Designing a minibinder against a tetratricopeptide repeat protein

The target is a tetratricopeptide repeat-containing protein from Noviherbaspirillum humi.

Target sequence: MPTLASYHDRDLARQILLCAAERDPGNALHYLGLGDLCFSEGRLPEAKFNYRFAILLAPRDARGYARLGMAYERSGQYRFARTYYRKARFLSPGVTQYGFAIQRVALKCREDVDNEPY

Starting binder sequence: MTEKEFKKYLKEFGKIIDKDLFEFINAVASGKSKTPFSSKALEANLKLFEIDIEDSDSFSEKEKKQLIKELEKKKKVITKYFKEVEKKLKKKK

Co-folded model of the target and the binder:
């Protein structure tokens, strides 16, 4: 259970981002931030909603794709996660974490296939 | 993919859309979510599902057509519900 201070800090961050999104609704960074708060709270549908909007507002920013990949991975949707991690790596090939993420979720996809006989 | 395997996947695809979008809309309607709630954001979310299907290398063109048809059915229901909740929230302030 979060402490009172931790809850207050997240609530304050949320209010700041909501205000920023109201004032500048075309800025993808606000929705990345809101998505991250939702993700940290385990509210995965809400996190994905924010990340998808961020992606469409800034389609060349790898961060939205990487975050959506993380939300899909946590939801157990490994094919979706792999797709978005690959898009993130394509946009930012120097971020080694995206390559590791692709390999991690690819193993989960192969586990589904590996349950079939040879 | 076999027809049996694809039918299973198609059913799960529909459940994923419901979970990602209907559950979010319900959370907003009940006051559990303060995420900005706009038609533009919903349209972006639905478009990304469409792009995912079109860009996939995992499905035949026939399979993609069936996935798009399922997505279109979901879009009608989800959009209608979204608009009702959006109207309610605007009157509530």
């Amino acid at each position: 259970m979060p402490t009172l201070a931790s809850y207050h800090d997240r609530d304050l961050a949320r209010q700041i981002l909501l205000c920023a999104a109201e004032r500048d609704p075309g800025n993808a960074l606000h929705y990345l931030g809101l998505g991250d708060l939702c993700f940290s709270e385990g509210r995965l549908p809400e996190a994905k909603f924010n990340y998808r909007f961020a992606i469409l507002l800034a389609p060349r920013d790898a961060r939205g794709y990487a975050r959506l990949g993380m939300a899909y991975e946590r939801s157990g949707q490994y094919r979706f996660a792999r797709t978005y991690y690959r898009k993130a790596r394509f946009l930012s090939p120097g971020v080694t974490q995206y390559g590791f993420a692709i390999q991690r979720v690819a193993l989960k996809c192969r586990e589904d296939v590996d349950n079939e006989p040879y | 993919m076999t027809e049996k395997e694809f039918k299973k996947y198609l059913k799960e695809f529909g459940k994923i859309i419901d979970k990602d979008l209907f559950e979010f809309i319900n959370a907003v309607a009940s006051g559990k979510s303060k995420t900005p709630f706009s038609s533009k954001a919903l349209e972006a979310n639905l478009k990304l599902f469409e792009i995912d299907i079109e860009d996939s290398d995992s499905f035949s063109e026939k399979e993609k057509k069936q996935l798009i048809k399922e997505l279109e059915k979901k879009k009608k229901v989800i959009t209608k519900y979204f608009k009702e909740v959006e109207k309610k929230l605007k009157k509530k302030k």

Structures and binding changes alike are computer predictions, not laboratory measurements.

Problem: May I ask whether p.Asn45Met, in the binder's second helix, is bad news for binding?

Solution: Yes, predicted binding worsens, and the starting design remains the running best. Asn45 rests against target Phe49 and Arg52, hydrogen bonding to Arg52 and to the backbone of Phe49. Methionine keeps only the Phe49 packing. The binder shifts, and its Asp20 loses a salt bridge to target Arg52, although its Asp52 gains one. The small amide probably fixes the helix in place through bonds that methionine cannot make.

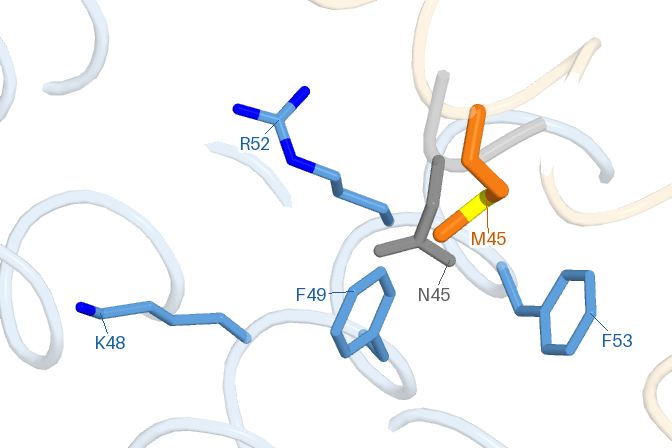
Binder p.Asn45Met with target Lys48, Phe49, Arg52 and Phe53, showing the old side chain in gray, the new one in orange and target residues in blue. Only one of the repeated predictions is pictured each time, with dashes for its possible hydrogen bonds; the description keeps to bonds found in a majority of the models.

Problem: p.Leu21Asp with p.Phe24Leu, both in the binder's first helix: keep or toss, binding-wise?

Solution: Toss; predicted binding is far worse. Leu21 lies against target Phe49, whereas Asp21 forms salt bridges with target Lys48 and Arg52. Leu24 retains contact with target Glu46 and Phe49 and adds Pro45. The pose moves, and binder Asp20 loses its bridge to target Lys48. The new acid may compete with Asp20 while giving up useful hydrophobic contact, but the two replacements cannot be judged separately.

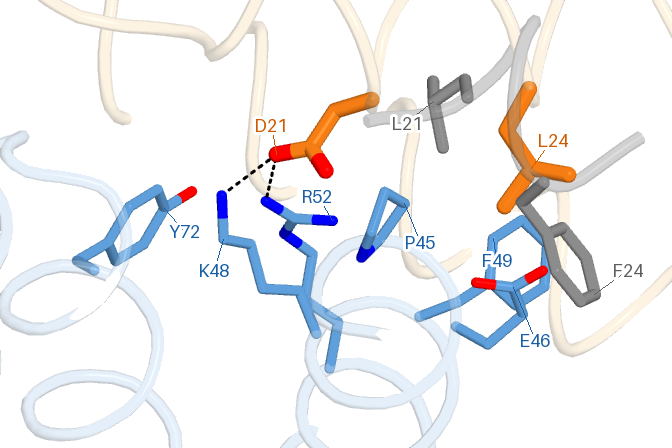
Binder p.Leu21Asp and p.Phe24Leu with target Pro45, Glu46, Lys48, Phe49 and Arg52.

Problem: Good or bad for binding: p.Phe24Ala together with p.Asn45Ile?

Solution: Bad, by a large predicted margin. Ala24 still touches target Phe49 but no longer reaches Glu46. Ile45 sits against target Phe49 and Arg52 without asparagine's hydrogen bonds. As with methionine, the binder shifts and its Asp20 loses the bridge to target Arg52. This fits a need for the amide at position 45, though removing the ring at 24 may also contribute.

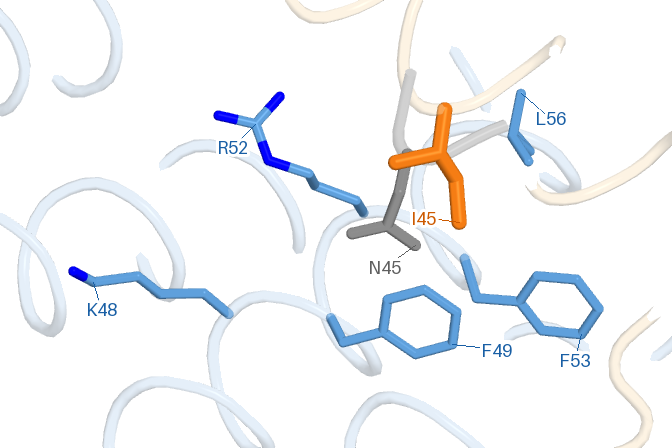
Binder p.Asn45Ile with target Lys48, Phe49, Arg52, Phe53 and Leu56.

Problem: Is p.Leu48Trp, in the binder's second helix, bad news for binding?

Solution: Yes, modelled binding weakens. Leu48 nestles against target Arg52, Ile55 and Tyr84. Tryptophan keeps these partners and also reaches target Leu68, but the pose changes: binder Pro36 leaves target Tyr31 and Leu34, and binder Lys40 leaves target Phe53. Making room for the large ring seems to cost packing elsewhere.

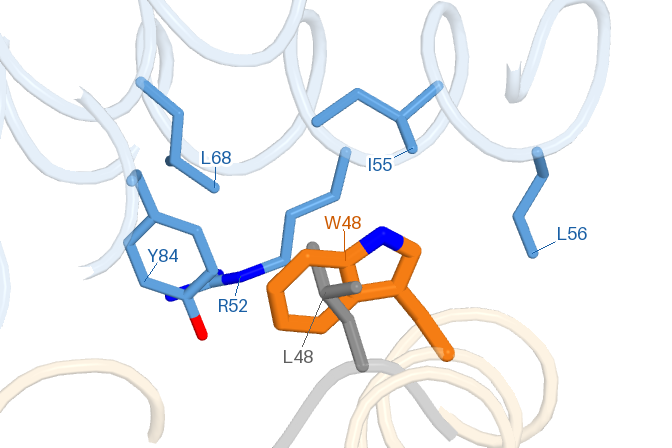
Binder p.Leu48Trp with target Arg52, Ile55, Leu56, Leu68 and Tyr84.

Problem: p.Phe24Trp in the binder: keep or toss?

Solution: Toss; computed binding falls sharply. Phe24 contacts target Glu46 and Phe49, while tryptophan contacts only Phe49. Binder Leu21 also loses its hold on target Phe49, and binder Thr35 loses its hydrogen bond to target Asn50. The bulkier ring may crowd its neighbours around this aromatic patch.

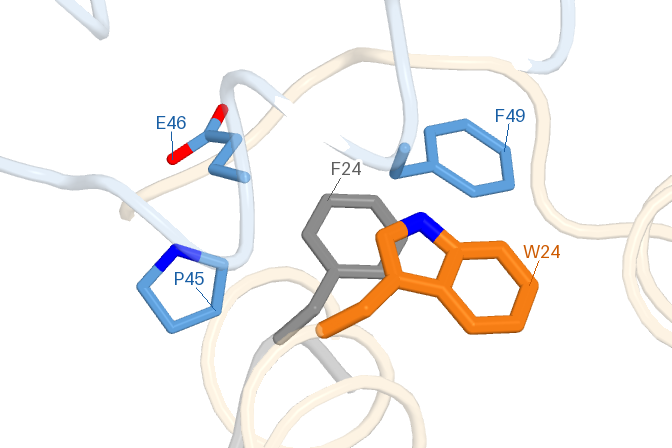
Binder p.Phe24Trp with target Pro45, Glu46 and Phe49.

Problem: Good or bad for binding: p.Ser33Ala in the binder's loop, with p.Ser39Lys in its second helix?

Solution: Good. Predicted binding improves, and this mutant becomes the running best. Ser33 hydrogen bonds to target Glu46, which alanine only grazes, and position 39 has no lasting target contact before or after. The backbones of binder Lys34 and Thr35 now hydrogen bond to target Glu46, and Lys34 meets target Arg43, though some packing on target Tyr31 and Phe53 is lost. The loop may settle better around Glu46, but neither replacement can be credited alone.

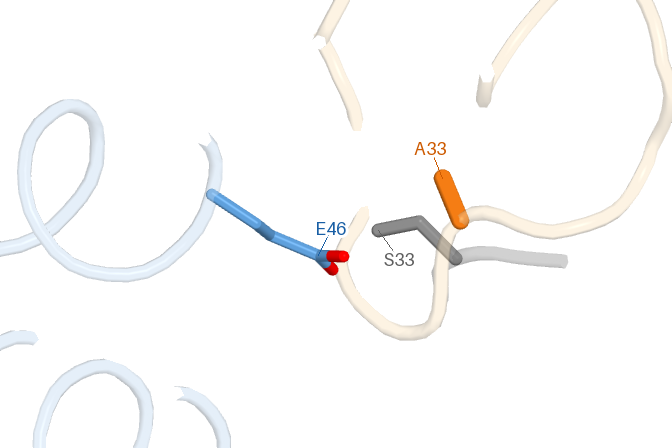
Binder p.Ser33Ala with target Glu46.

Problem: Would you say that p.Glu63Gln, in the binder's third helix, is bad news for binding?

Solution: No, it is predicted to be good news, and it joins the running best. Neither glutamate nor glutamine makes steady contact with the target here. The replacement removes a negative charge, but the contacts do not explain the gain.

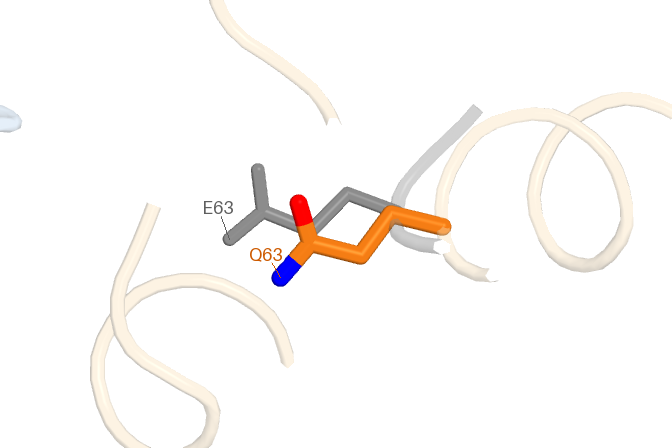
Binder p.Glu63Gln, with no target residue near enough to draw.

Problem: p.Ala33Leu in the binder's loop, with p.Ala44Ile in its second helix: keep or toss?

Solution: Toss; binding is expected to be much weaker. Leu33 presses against target Glu46, which alanine hardly reaches. Ala44 fits against target Phe53 and Leu56, but isoleucine contacts Phe49 instead. The binder moves, and its Ile16 loses target Tyr72 and Phe80. A branched side chain at 44 plausibly prevents the helix from lying close, although Leu33 may share the blame.

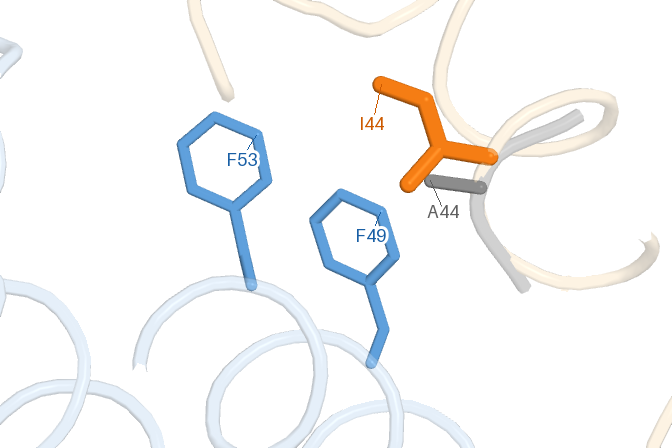
Binder p.Ala44Ile with target Phe49 and Phe53, the old binder laid onto the new pose.

Problem: Good or bad for binding: p.Thr35Lys, in the binder's loop?

Solution: Bad, with a large predicted loss. Thr35 lies against target Glu46, hydrogen bonds to it through both backbone and side chain, and also bonds to target Asn50. Lysine trades all this for contact with target Leu18, and binder Lys34 comes away from target Arg14 and Arg43. Binder Pro36 gains packing, but apparently too little to replace the anchor provided by threonine's short, hydroxyl-bearing side chain.

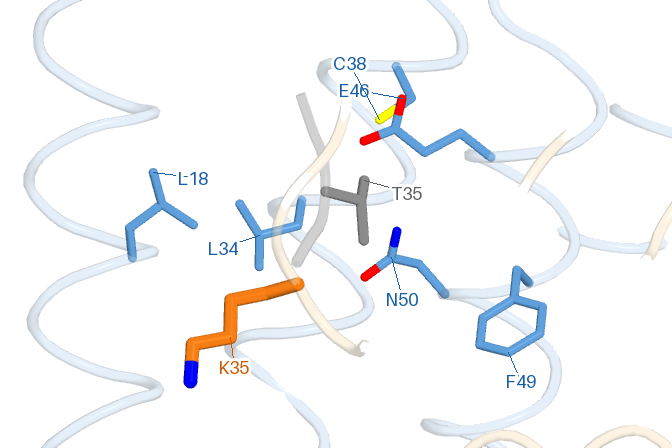
Binder p.Thr35Lys with target Leu18, Leu34, Cys38, Glu46, Phe49 and Asn50.

Problem: May I ask whether p.Phe13Leu, in the binder's first helix, is bad news for binding?

Solution: No, predicted binding improves, and the replacement is carried forward. In the previous running best, Phe13 only brushes target Phe80, whereas leucine packs against it. Binder Leu48 also gains contact with target Tyr84, while binder Asp20 loses a hydrogen bond to target Tyr72. The smaller hydrophobic side chain probably fits the target's ring more comfortably.

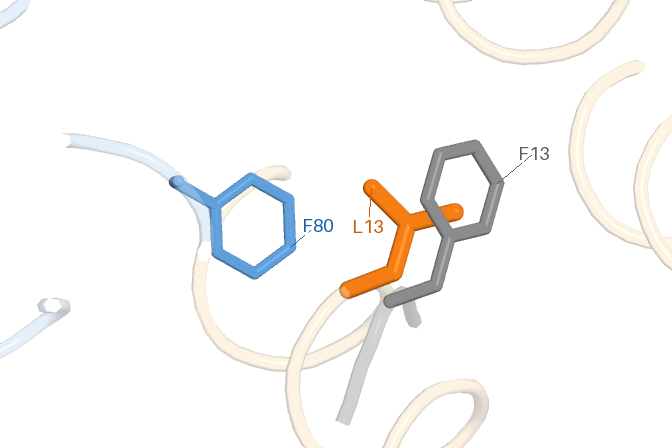
Binder p.Phe13Leu with target Phe80.

Problem: p.Phe37Leu, in the binder's loop: keep or toss, binding-wise?

Solution: Either; predicted binding is about the same, so the running best keeps Phe37. Neither side chain consistently touches the target. Binder Thr35 loses packing on target Asn50, and binder Leu48 on target Tyr84, at no evident cost.

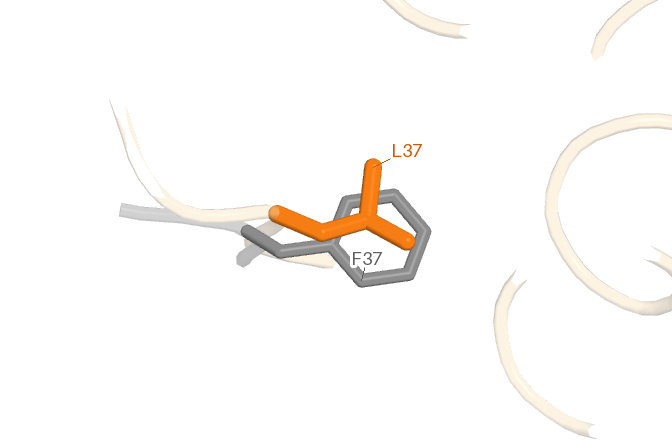
Binder p.Phe37Leu, with no target residue close enough to show.

Problem: Good or bad for binding: p.Phe24Tyr in the binder?

Solution: Neither, as computed binding hardly changes, and Phe24 stays. Tyrosine holds on to target Phe49 but not Glu46. Tryptophan loses that same contact and fares far worse, which suggests that its trouble lies in its bulk and the disturbance of its neighbours. A single six-membered ring appears to suit this spot.

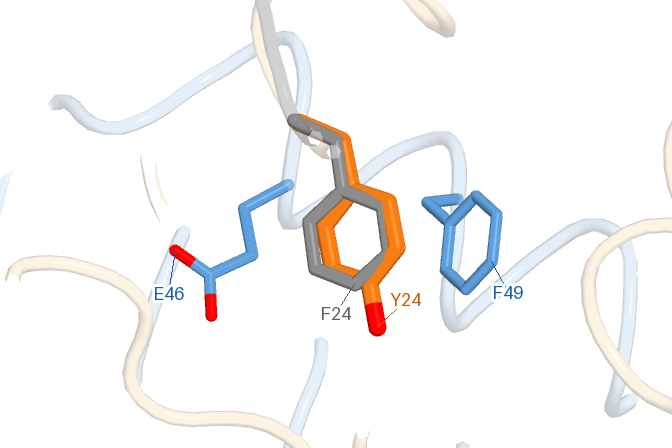
Binder p.Phe24Tyr with target Glu46 and Phe49.

Problem: Is p.Leu46Phe, in the binder's second helix, bad news for binding?

Solution: No, the prediction is neither good nor bad, and the running best is unchanged. Binder position 46 has no regular target partner with either side chain. Packing changes elsewhere, with binder Lys47 gaining target Leu56 and binder Thr35 easing off target Glu46 and Asn50, seemingly to little net effect.

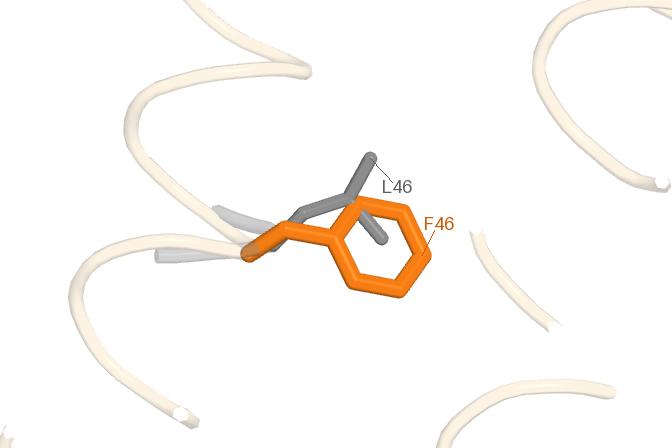
Binder p.Leu46Phe, with no target residue within drawing range.

Problem: p.Ala33Gly, in the binder's loop: keep or toss?

Solution: Toss; predicted binding is far worse. The mutant cannot be placed reliably on the target, so there are no new contacts to interpret. Since Ala33 scarcely touches target Glu46, lost contact is an unlikely cause. Glycine's flexibility may instead loosen the loop that presents binder Lys34 and Thr35.

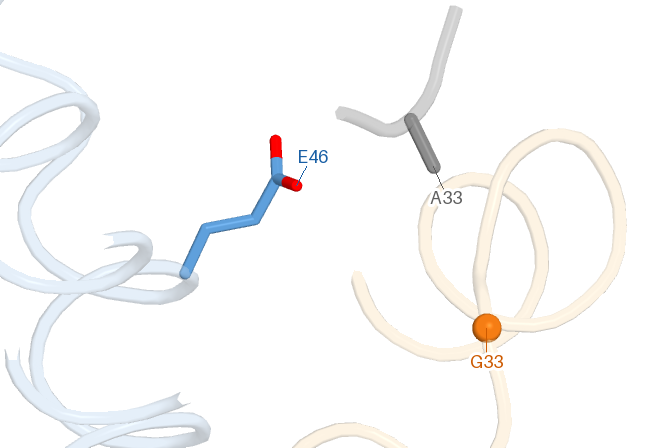
Binder p.Ala33Gly with target Glu46, the mutant laid onto the earlier design's pose.

Problem: Good or bad for binding: p.Asp20Glu, in the binder's first helix?

Solution: Bad; modelled binding drops steeply. Both acids form salt bridges with target Lys48 and Arg52, but the longer glutamate lies against Pro45 and Lys48, where aspartate lies against Lys48 and Arg52. Binder Leu48 also loses target Tyr84. Side-chain length seems to matter as well as charge, though these modest changes do not fully explain so large a loss.

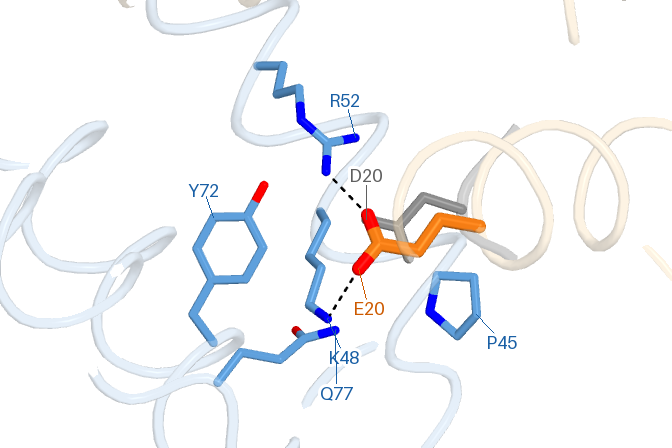
Binder p.Asp20Glu with target Pro45, Lys48, Arg52, Tyr72 and Gln77.

Problem: Would p.Ala44Lys, in the binder's second helix, be bad news for binding?

Solution: Yes, it is predicted to be very bad news. Alanine's methyl group sits against target Phe53 and Leu56, and with lysine no trustworthy pose emerges. A long, charged side chain probably cannot fit this close hydrophobic contact, in keeping with the earlier mutant carrying isoleucine here.

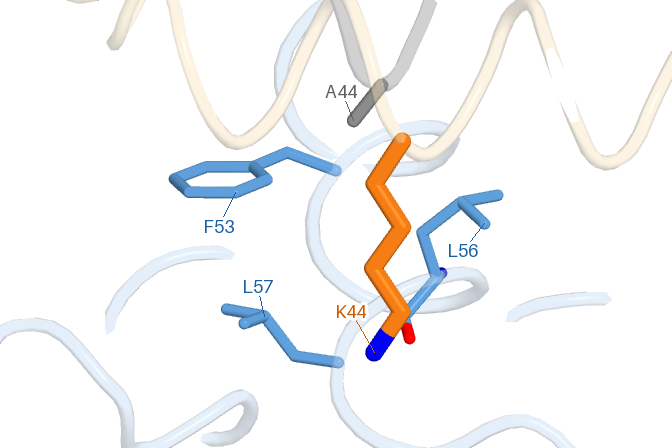
Binder p.Ala44Lys with target Phe53, Leu56 and Leu57, the mutant laid onto the earlier design's pose.

Problem: p.Asn45Glu in the binder: keep or toss?

Solution: Toss; expected binding worsens greatly. Glutamate still lies against target Phe49 and Arg52 and forms a salt bridge with Arg52, but the hydrogen bond to the Phe49 backbone disappears. Methionine and isoleucine lack that bond too, so asparagine's ability to donate it is probably worth more than an added charge pair.

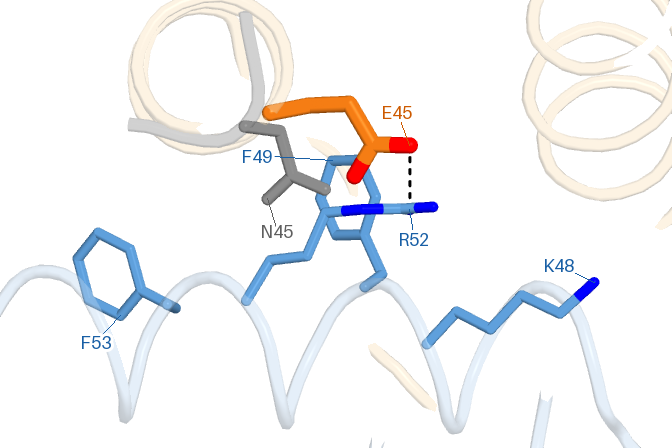
Binder p.Asn45Glu with target Lys48, Phe49, Arg52 and Phe53.

The best design overall carries p.Phe13Leu, p.Ser33Ala, p.Ser39Lys and p.Glu63Gln. Its predicted binding is far better than that of the starting design, and its interface is modelled with confidence.

Final binder sequence: MTEKEFKKYLKELGKIIDKDLFEFINAVASGKAKTPFSKKALEANLKLFEIDIEDSDSFSEKQKKQLIKELEKKKKVITKYFKEVEKKLKKKK

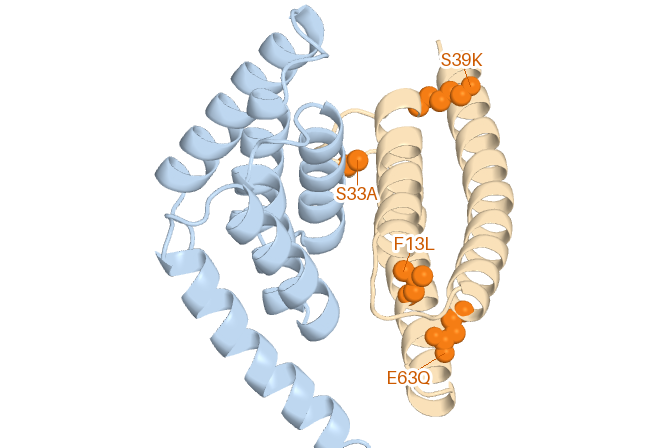
The whole final complex, with the target in pale blue, the binder in pale orange and side chains that differ from the start as orange spheres.

The predictions favor a binder that surrounds target Phe49 and Arg52 with two helices and holds target Glu46 with the loop between them. On the binder's first helix, they favor leucine at 13 against target Phe80, aspartate at 20 bridging target Lys48 and Arg52, and phenylalanine or tyrosine at 24, which joins binder Leu21 on target Phe49. In the binder's loop, they favor threonine at 35, bonded to target Glu46 and Asn50. On its second helix, they favor alanine at 44 against target Phe53 and Leu56, asparagine at 45 bonded to the target's Phe49 backbone, and leucine at 48 beside target Ile55 and Tyr84. Binder Ala33 with Lys39, tested as a pair, and Gln63 also help predicted binding despite little or no direct contact.

The predictions disfavor tryptophan at binder positions 24 and 48, larger side chains at 44, glycine at 33 and lysine at 35. They also disfavor glutamate at binder positions 20 and 45, even though it forms salt bridges at both. At the centre of this interface, a side chain's length and hydrogen bonding appear to count for more than extra bulk or a matching charge alone.